# Antibody design against a pentatricopeptide repeat protein

The surface this antibody Fv covers is mostly helical, with many charged side chains and a few nonpolar ones. It belongs to a pentatricopeptide repeat-containing protein from Pentapetalae, possibly a single domain of it.

Target sequence: MSRADSHCTPHAAAYALLVHGFCRNGFVLEALKVLRAMVGADMAPAADSRTRVYRSLLREARIGEAKELDAALRCVGDGGEGFGKVVNLLDRMIGNWVK

Starting antibody: VH: EVQLVESGGGLIQPGGSLRLSCVVSGFILDHAVMSWIRQAPGKGLEWVSVIRTRGNTRYADSVKGRFTISRDSSQNTLYLQMNSLRAEDTAVYYCAREDDDGVAWGQGTLVTVSS VL: DIQMTQSPSPLSASVGDRVTITCQASQDFSNLLNWYQQKPGKAPKLLIHDATKLQAGVPSRFSGSGSGTDFTFTISSLQPEDIATYYCQQQGGGVLTFGGGTKVEIK

Predicted starting complex, target first:
């Protein structure tokens, strides 16, 4: 029984809760940062998390960014391809975020 | 609990102006994406205009330059200012709120543009 | 703008028939597609959102499917009260655009 309780690594569910909470409260930049951390750890976001971020970007009138990010996230898959492209995209979106 | 109530429709001559109002309750207007949608008699549904949470607006090509969407959150009211009205603007006009689980609609207000 | 092409229009069917209406989009919009029922003199009633999610209180004979640019609305067994015009509408392209509508009539 030793160390069964020793560590709790972040799970996709924990990241999803954070993304959904930030989206619900209108903190789109923070949601993008959580998404960036998730993808940087080689975790593909679930469809529900992608949809919530997409809607949040639409609310901010960032339609082009919403479409570009959604397309990139859907291409993240087996073999580790696409994670780097999404990380680069999120880094640009976060770095250029005004307001 | 969400309610959207349109008013201000009526009969107007071509070239005239009319302002539609949509009084809302059950949500914060500035936190919503709001649209006007219209339906000409016997025809399909046509999107007219949108105002987004930061105040960005867009218009259908058929009304661009003639119609203006605006809001006043202190009055919980969305507006559509319609200028240079034409016969083809005759329609029931709906106020609509985009939501995570679809679109909520008012019951509509009729605008008739006729000589 | 995203153009929505809806078919068939019109549609005639018998009570009890399976009815299928399709909606094709000119562009992808993250599956944010809604289906409405509209009866004469009434505002459109939302039946399905996000392509497949049934609104509360809507009978289970109504369903939606599809993804990308191709979507399908189905009435599994047509009832007399289902006489209406049905519209698809996308919510993900930045503005709302509608299909042309499908008037469903009883033979």
């Amino acid at each position: 029984m030793s160390r069964a309780d020793s560590h709790c690594t972040p799970h996709a569910a924990a990241y999803a809760l954070l993304v959904h909470g930030f989206c619900r409260n209108g903190f789109v930049l923070e949601a993008l940062k959580v998404l960036r951390a998730m993808v940087g750890a080689d975790m593909a976001p679930a469809a529900d998390s992608r949809t919530r971020v997409y809607r949040s970007l639409l609310r901010e009138a960032r339609i082009g960014e919403a479409k570009e990010l959604d397309a990139a996230l859907r291409c993240v898959g087996d073999g580790g391809e696409g994670f780097g492209k999404v990380v680069n995209l999120l880094d640009r979106m976060i770095g250029n975020w005004v307001k | 609990e969400v309610q959207l109530v349109e008013s201000g429709g009526g009969l107007i001559q071509p070239g005239g102006s009319l302002r539609l109002s949509c009084v809302v309750s059950g949500f914060i207007l500035d936190h919503a994406v709001m649209s006007w949608i219209r339906q000409a008699p016997g025809k399909g549904l046509e999107w007219v205009s949108v105002i987004r949470t930061r105040g960005n607006t867009r218009y259908a090509d058929s009304v661009k330059g003639r119609f203006t969407i605006s809001r006043d959150s202190s009055q919980n009211t969305l507006y559509l200012q319609m200028n240079s009205l034409r016969a083809e603007d005759t329609a029931v006009y709906y106020c609509a709120r985009e939501d995570d689980d679809g679109v909520a609609w008012g019951q509509g207000t009729l605008v008739t543009v006729s000589s | 703008d995203i153009q929505m092409t809806q078919s068939p229009s019109p549609l005639s069917a018998s009570v009890g028939d399976r009815v299928t209406i399709t909606c094709q989009a000119s562009q992808d919009f993250s599956n944010l597609l809604n289906w409405y029922q509209q009866k004469p003199g009434k505002a459109p009633k939302l039946l399905i959102h996000d392509a497949t999610k049934l609104q509360a209180g809507v009978p289970s004979r109504f369903s939606g499917s599809g993804s990308g640019t191709d979507f399908t609305f189905t009435i599994s067994s047509l009832q007399p009260e289902d006489i209406a015009t049905y519209y698809c509408q996308q919510q993900g392209g930045g503005v709302l655009t509608f299909g042309g509508g499908t008037k469903v009539e009883i033979k």

All structures and binding effects here come from computation, not from experiments. Numbering is sequential along each chain. Each design is built on, and compared with, the incumbent, meaning the best design so far.

## The CDR-H1 and CDR-H2 loops

Design 1. Heavy-chain V33 rests against target R59. What does heavy-chain V33→L do?

Result: It is predicted to bind worse. Leucine still rests on R59, so the extra bulk finds no new partner, and the contacts do not explain the loss.

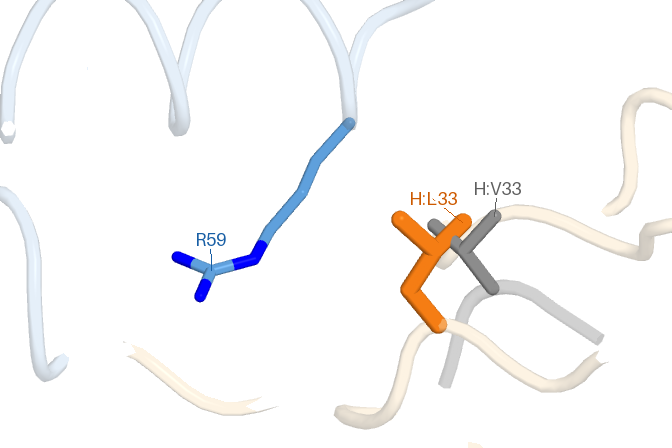
Heavy-chain V33→L beside target R59, with the old side chain gray, the new one orange and the target blue. These views use one predicted model apiece and draw its polar contacts as dashes; some don't hold up in repeat predictions, and the text doesn't count them.

Design 2. Heavy-chain R54 forms a salt bridge with target E60 but also lies against the like-charged target K99. With V33 still on target R59, how does heavy-chain V33→D + R54→H fare?

Result: Predicted affinity is lower. Aspartate only grazes R59, and histidine touches E60 without a salt bridge. Heavy-chain R52 and T53 lose their hydrogen bonds to the target backbone, which suggests a loosened CDR-H2.

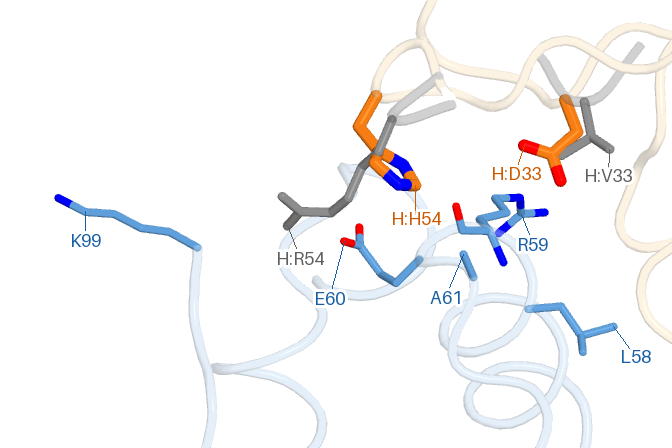
Heavy-chain V33→D + R54→H with target L58, R59, E60, A61 and K99.

Design 3. Heavy-chain L29 has no steady target contact, and heavy-chain N56 lies on target A61. What follows from heavy-chain L29→Y + N56→Q?

Result: The predicted effect is positive, and this becomes the incumbent. Tyrosine makes no steady contact and glutamine stays on A61, while heavy-chain D99 and light-chain L32 lose contacts with target R55. Nothing here accounts for the gain.

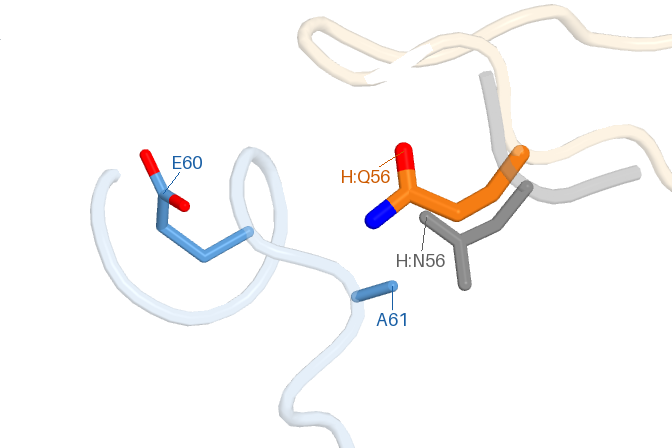
Heavy-chain N56→Q with target E60 and A61.

## CDR-H3 and the light-chain loops

Design 4. Heavy-chain D101 forms a salt bridge with target R52, and light-chain F29 brushes target Y54. What about heavy-chain D101→K + light-chain F29→V?

Result: The modelled interaction gets weaker. Neither new residue holds a steady contact. The antibody shifts, bringing CDR-H1 onto target N25 and F27 and breaking CDR-H2 bonds to target L58, R59 and E60. Reversing a charge beside an arginine is a plausible cause.

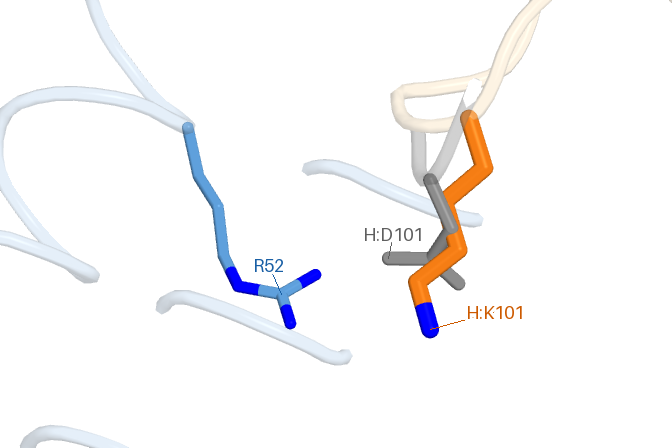
Heavy-chain D101→K with target R52.

Design 5. Heavy-chain D99 lightly touches target R55 and R59, as light-chain G93 does target I63 and K67. How does heavy-chain D99→N + light-chain G93→P compare?

Result: It is predicted to bind much worse. Asparagine keeps the faint contacts and proline packs against target L58 and K67, but light-chain G92 loses its backbone hydrogen bond to target Y54. Proline may constrain the loop, and removing a negative charge near arginines may also cost.

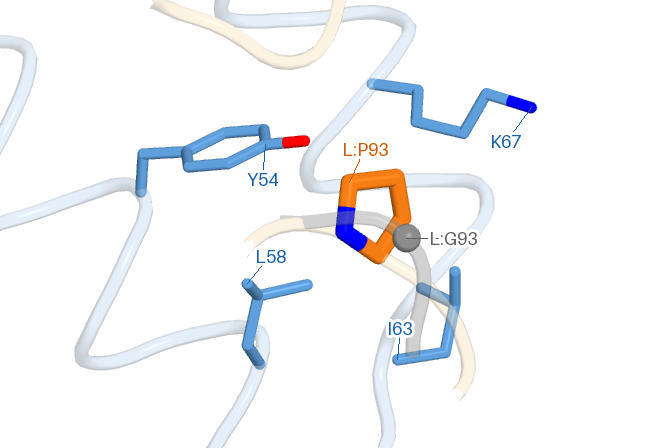
Light-chain G93→P with target Y54, L58, I63 and K67.

## Around target L58, A61 and I63

Design 6. Heavy-chain R52 hydrogen-bonds to the backbone of target L58 and lies against target A61. What does heavy-chain R52→F do?

Result: This mutation is expected to enhance affinity and joins the incumbent. Phenylalanine gives up the hydrogen bond but keeps A61, and light-chain L32 regains target R55. A neutral ring probably suits this nonpolar spot, flanked by target arginines, better than another positive charge.

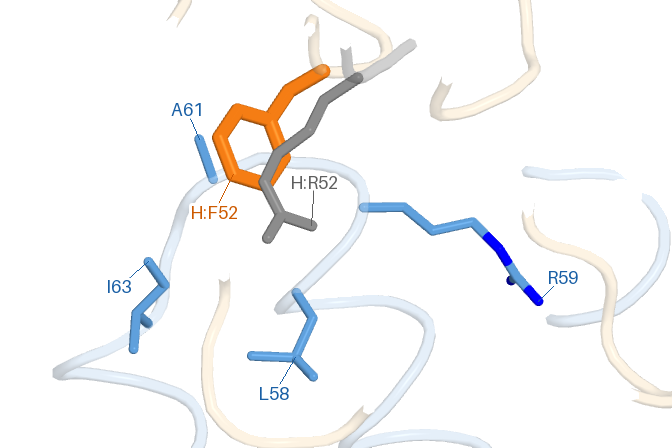
Heavy-chain R52→F with target L58, R59, A61 and I63.

Design 7. Light-chain K53 grazes target D48, and light-chain G94 grazes target L58 and I63. What happens with light-chain K53→R + G94→V?

Result: The predicted effect is negative. Valine packs on I63, but the new arginine sits near target R52 and R55, where repulsion is likely. Light-chain Q27 also loses its hydrogen bond to target K67.

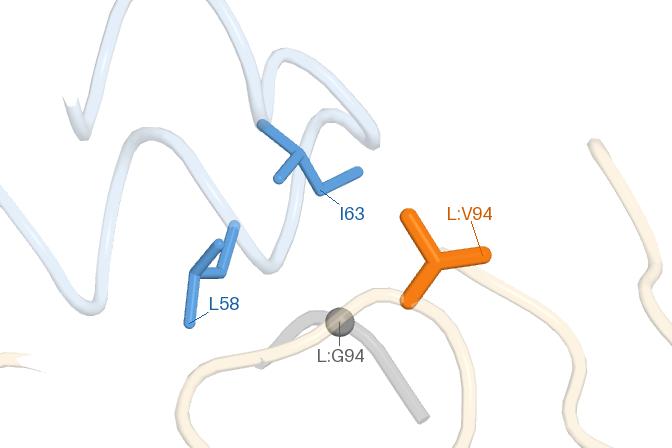
Light-chain G94→V with target L58 and I63.

Design 8. Light-chain F29 and G94 make only glancing contacts, the former with target Y54 and the latter with target L58 and I63. How does light-chain F29→V + G94→R fare?

Result: Predicted affinity is far lower, although arginine reaches I63 and light-chain N31 gains a hydrogen bond to target T51. Valine again has no steady contact. The phenylalanine may support its loop, or the glycine may allow a needed backbone shape.

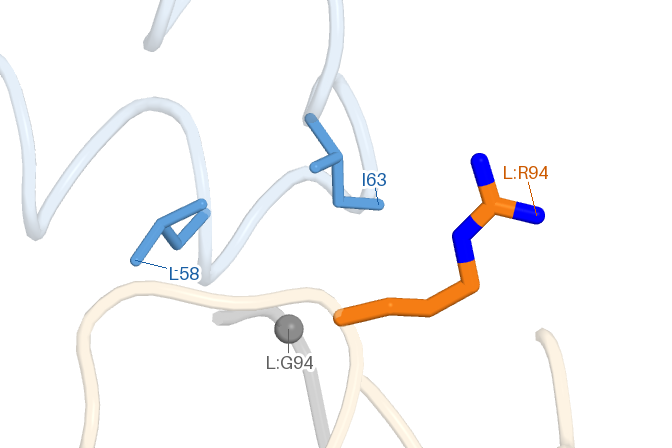
Light-chain G94→R with target L58 and I63.

Design 9. Heavy-chain F52 covers target A61, and light-chain L32 lies against target Y54 and R55. What follows from heavy-chain F52→V + light-chain L32→P?

Result: The modelled interaction gets much weaker. Valine touches target R59 instead, and proline touches target T51. Light-chain G92 and Q27 lose their hydrogen bonds to target Y54 and K67. Giving up established packing in both chains probably outweighs the contacts gained elsewhere.

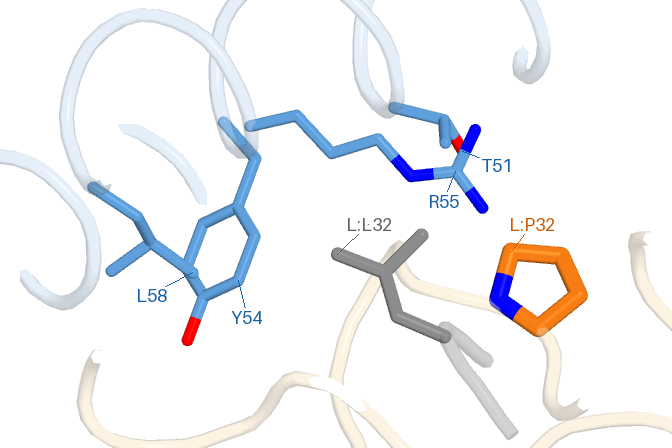
Light-chain L32→P with target T51, Y54, R55 and L58.

Design 10. Heavy-chain D99 skims target R55 and R59, while light-chain G94 skims target L58 and I63. What about heavy-chain D99→S + light-chain G94→S?

Result: The pair is expected to reduce affinity. The heavy-chain serine keeps the faint contacts, and the light-chain one packs on I63. The contacts offer no clear cause, though the lost charge or lost glycine flexibility could matter.

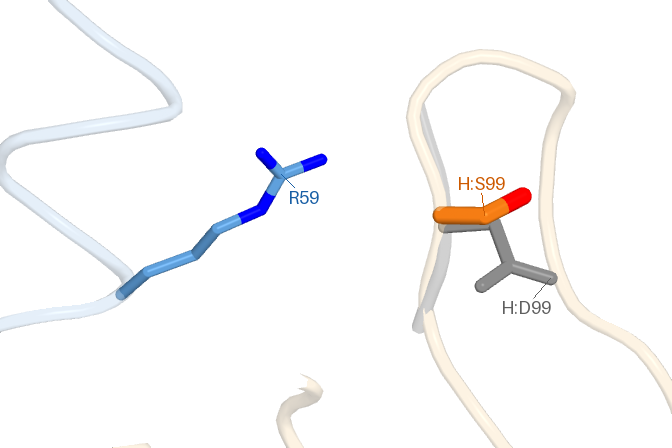
Heavy-chain D99→S with target R59.

Design 11. Heavy-chain F52 sits on target A61, and heavy-chain D99 is at the edge of target R55 and R59. How does heavy-chain F52→L + D99→Y compare?

Result: It is predicted to bind far worse. Leucine keeps A61 and the tyrosine backbone hydrogen-bonds to R59, but light-chain Q27 lets go of target K67. As with asparagine and serine, the aspartate's charge is gone, which may weaken attraction to this basic surface.

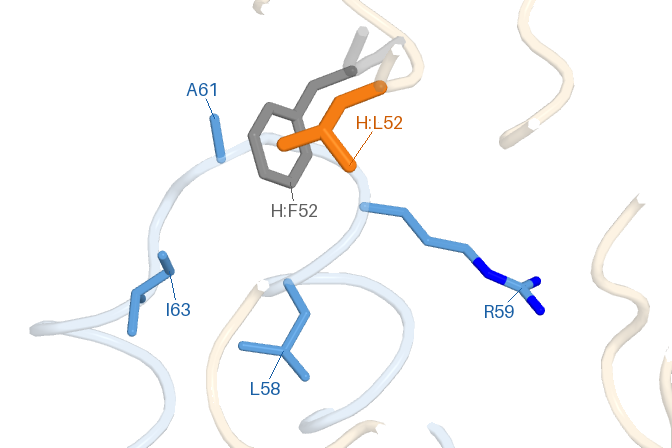
Heavy-chain F52→L with target L58, R59, A61 and I63.

Design 12. Heavy-chain F52 contacts target A61, and light-chain G93 brushes target I63. What does heavy-chain F52→L + light-chain G93→K do?

Result: Predicted affinity is about the same, so the incumbent stays. Leucine only grazes target R59, and lysine packs on I63. Heavy-chain D101 gains a salt bridge to target R52, while light-chain D28 loses one to target R74. Leucine's tolerance here casts suspicion on heavy-chain D99→Y in design 11, without isolating it.

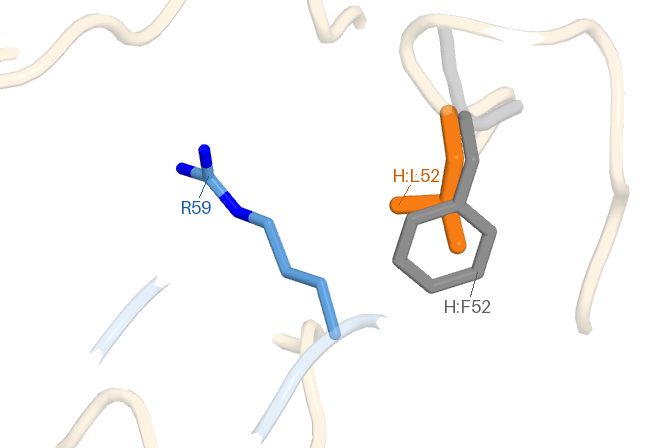
Heavy-chain F52→L with target R59, the old binder laid onto the new pose.

## Around target R55, R59 and K67

Design 13. Heavy-chain D100 lies against target R55 and forms a salt bridge with target R59, while light-chain D50 forms one with R55. What happens with heavy-chain D100→F + light-chain D50→P?

Result: The predicted effect is roughly neutral, and neither mutation is kept. Both salt bridges vanish, and proline makes no steady contact. Phenylalanine, however, packs against target C23, R24, R52 and R55, with a backbone hydrogen bond to R55. That broad contact may offset the lost charge pairs.

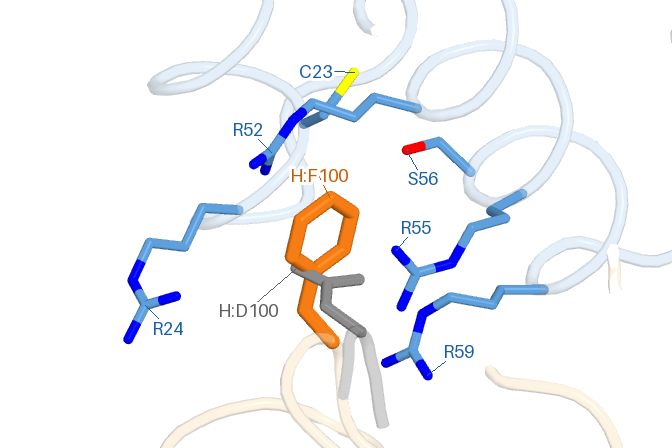
Heavy-chain D100→F with target C23, R24, R52, R55, S56 and R59.

Design 14. Light-chain A51 has no steady target contact, and light-chain G93 just reaches target I63. How does light-chain A51→V + G93→Q fare?

Result: It is predicted to bind better and becomes the incumbent. Valine makes no steady contact, while glutamine takes over from light-chain Q27 in hydrogen-bonding to target K67. Heavy-chain F52 and T53 settle onto target R59. The glutamine may help, but neither mutation is tested alone.

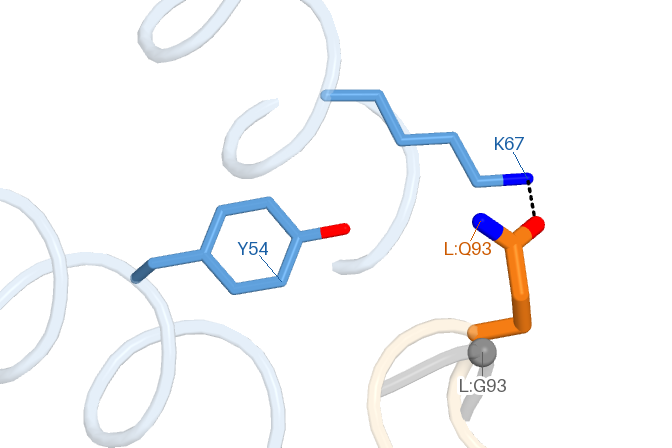
Light-chain G93→Q with target Y54 and K67.

Design 15. Heavy-chain V33 rests on target R59, and light-chain N31 has no steady target contact. What follows from heavy-chain V33→L + light-chain N31→D?

Result: The modelled interaction gets stronger, and both mutations are kept. Leucine stays on R59, and aspartate grazes target R74. Light-chain Q93 loses its hydrogen bond to target K67, but heavy-chain E98 gains salt bridges to target R55 and R59, a plausible source of the gain. Leucine alone is unfavorable in design 1, so its partner mutation or the intervening changes probably matter.

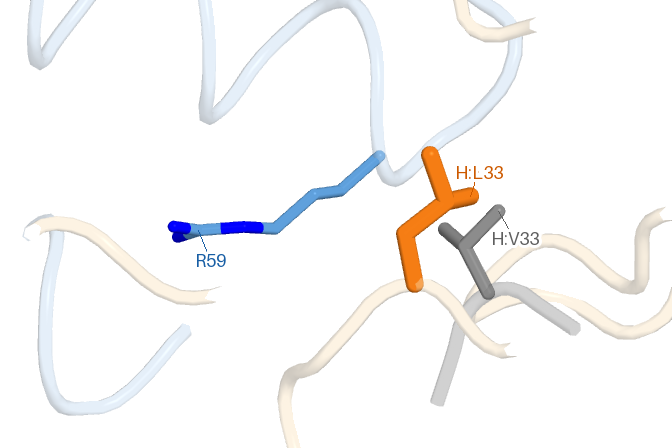
Heavy-chain V33→L with target R59.

## The whole interface

Design 15 is the overall best and is predicted to bind far better than the start, with a confidently modelled interface. It carries heavy-chain L29→Y + V33→L + R52→F + N56→Q and light-chain N31→D + A51→V + G93→Q.

Final antibody: VH: EVQLVESGGGLIQPGGSLRLSCVVSGFIYDHALMSWIRQAPGKGLEWVSVIFTRGQTRYADSVKGRFTISRDSSQNTLYLQMNSLRAEDTAVYYCAREDDDGVAWGQGTLVTVSS VL: DIQMTQSPSPLSASVGDRVTITCQASQDFSDLLNWYQQKPGKAPKLLIHDVTKLQAGVPSRFSGSGSGTDFTFTISSLQPEDIATYYCQQQGQGVLTFGGGTKVEIK

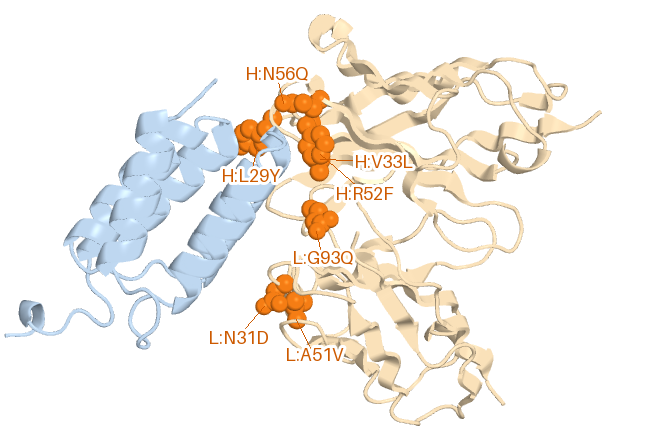
The final complex, with the target pale blue, the binder pale orange and side chains that differ from the start as orange spheres.

The predictions favor acidic side chains facing the target's arginines. Heavy-chain E98, D100 and D101 and light-chain D50 together engage target R24, R52, R55 and R59, though an aromatic ring at heavy-chain 100 may substitute. Positive charge has a place near target acids, with light-chain K53 by D48 and heavy-chain R54 by E60.

They also favor a sizeable nonpolar residue at heavy-chain 52, over target L58, R59 and A61. Phenylalanine there is the only gain traced to a single mutation. Target Y54 is held by packing from light-chain L32 and S30 and a backbone hydrogen bond from light-chain G92, with glutamine accommodated next door beside target K67.

The models disfavor added positive charge near target R52 and R55, proline at light-chain 32 or 93, and replacing heavy-chain D99 or light-chain F29 or G94. Each of these cautions rests on paired mutations, so the blame on any one position remains an inference.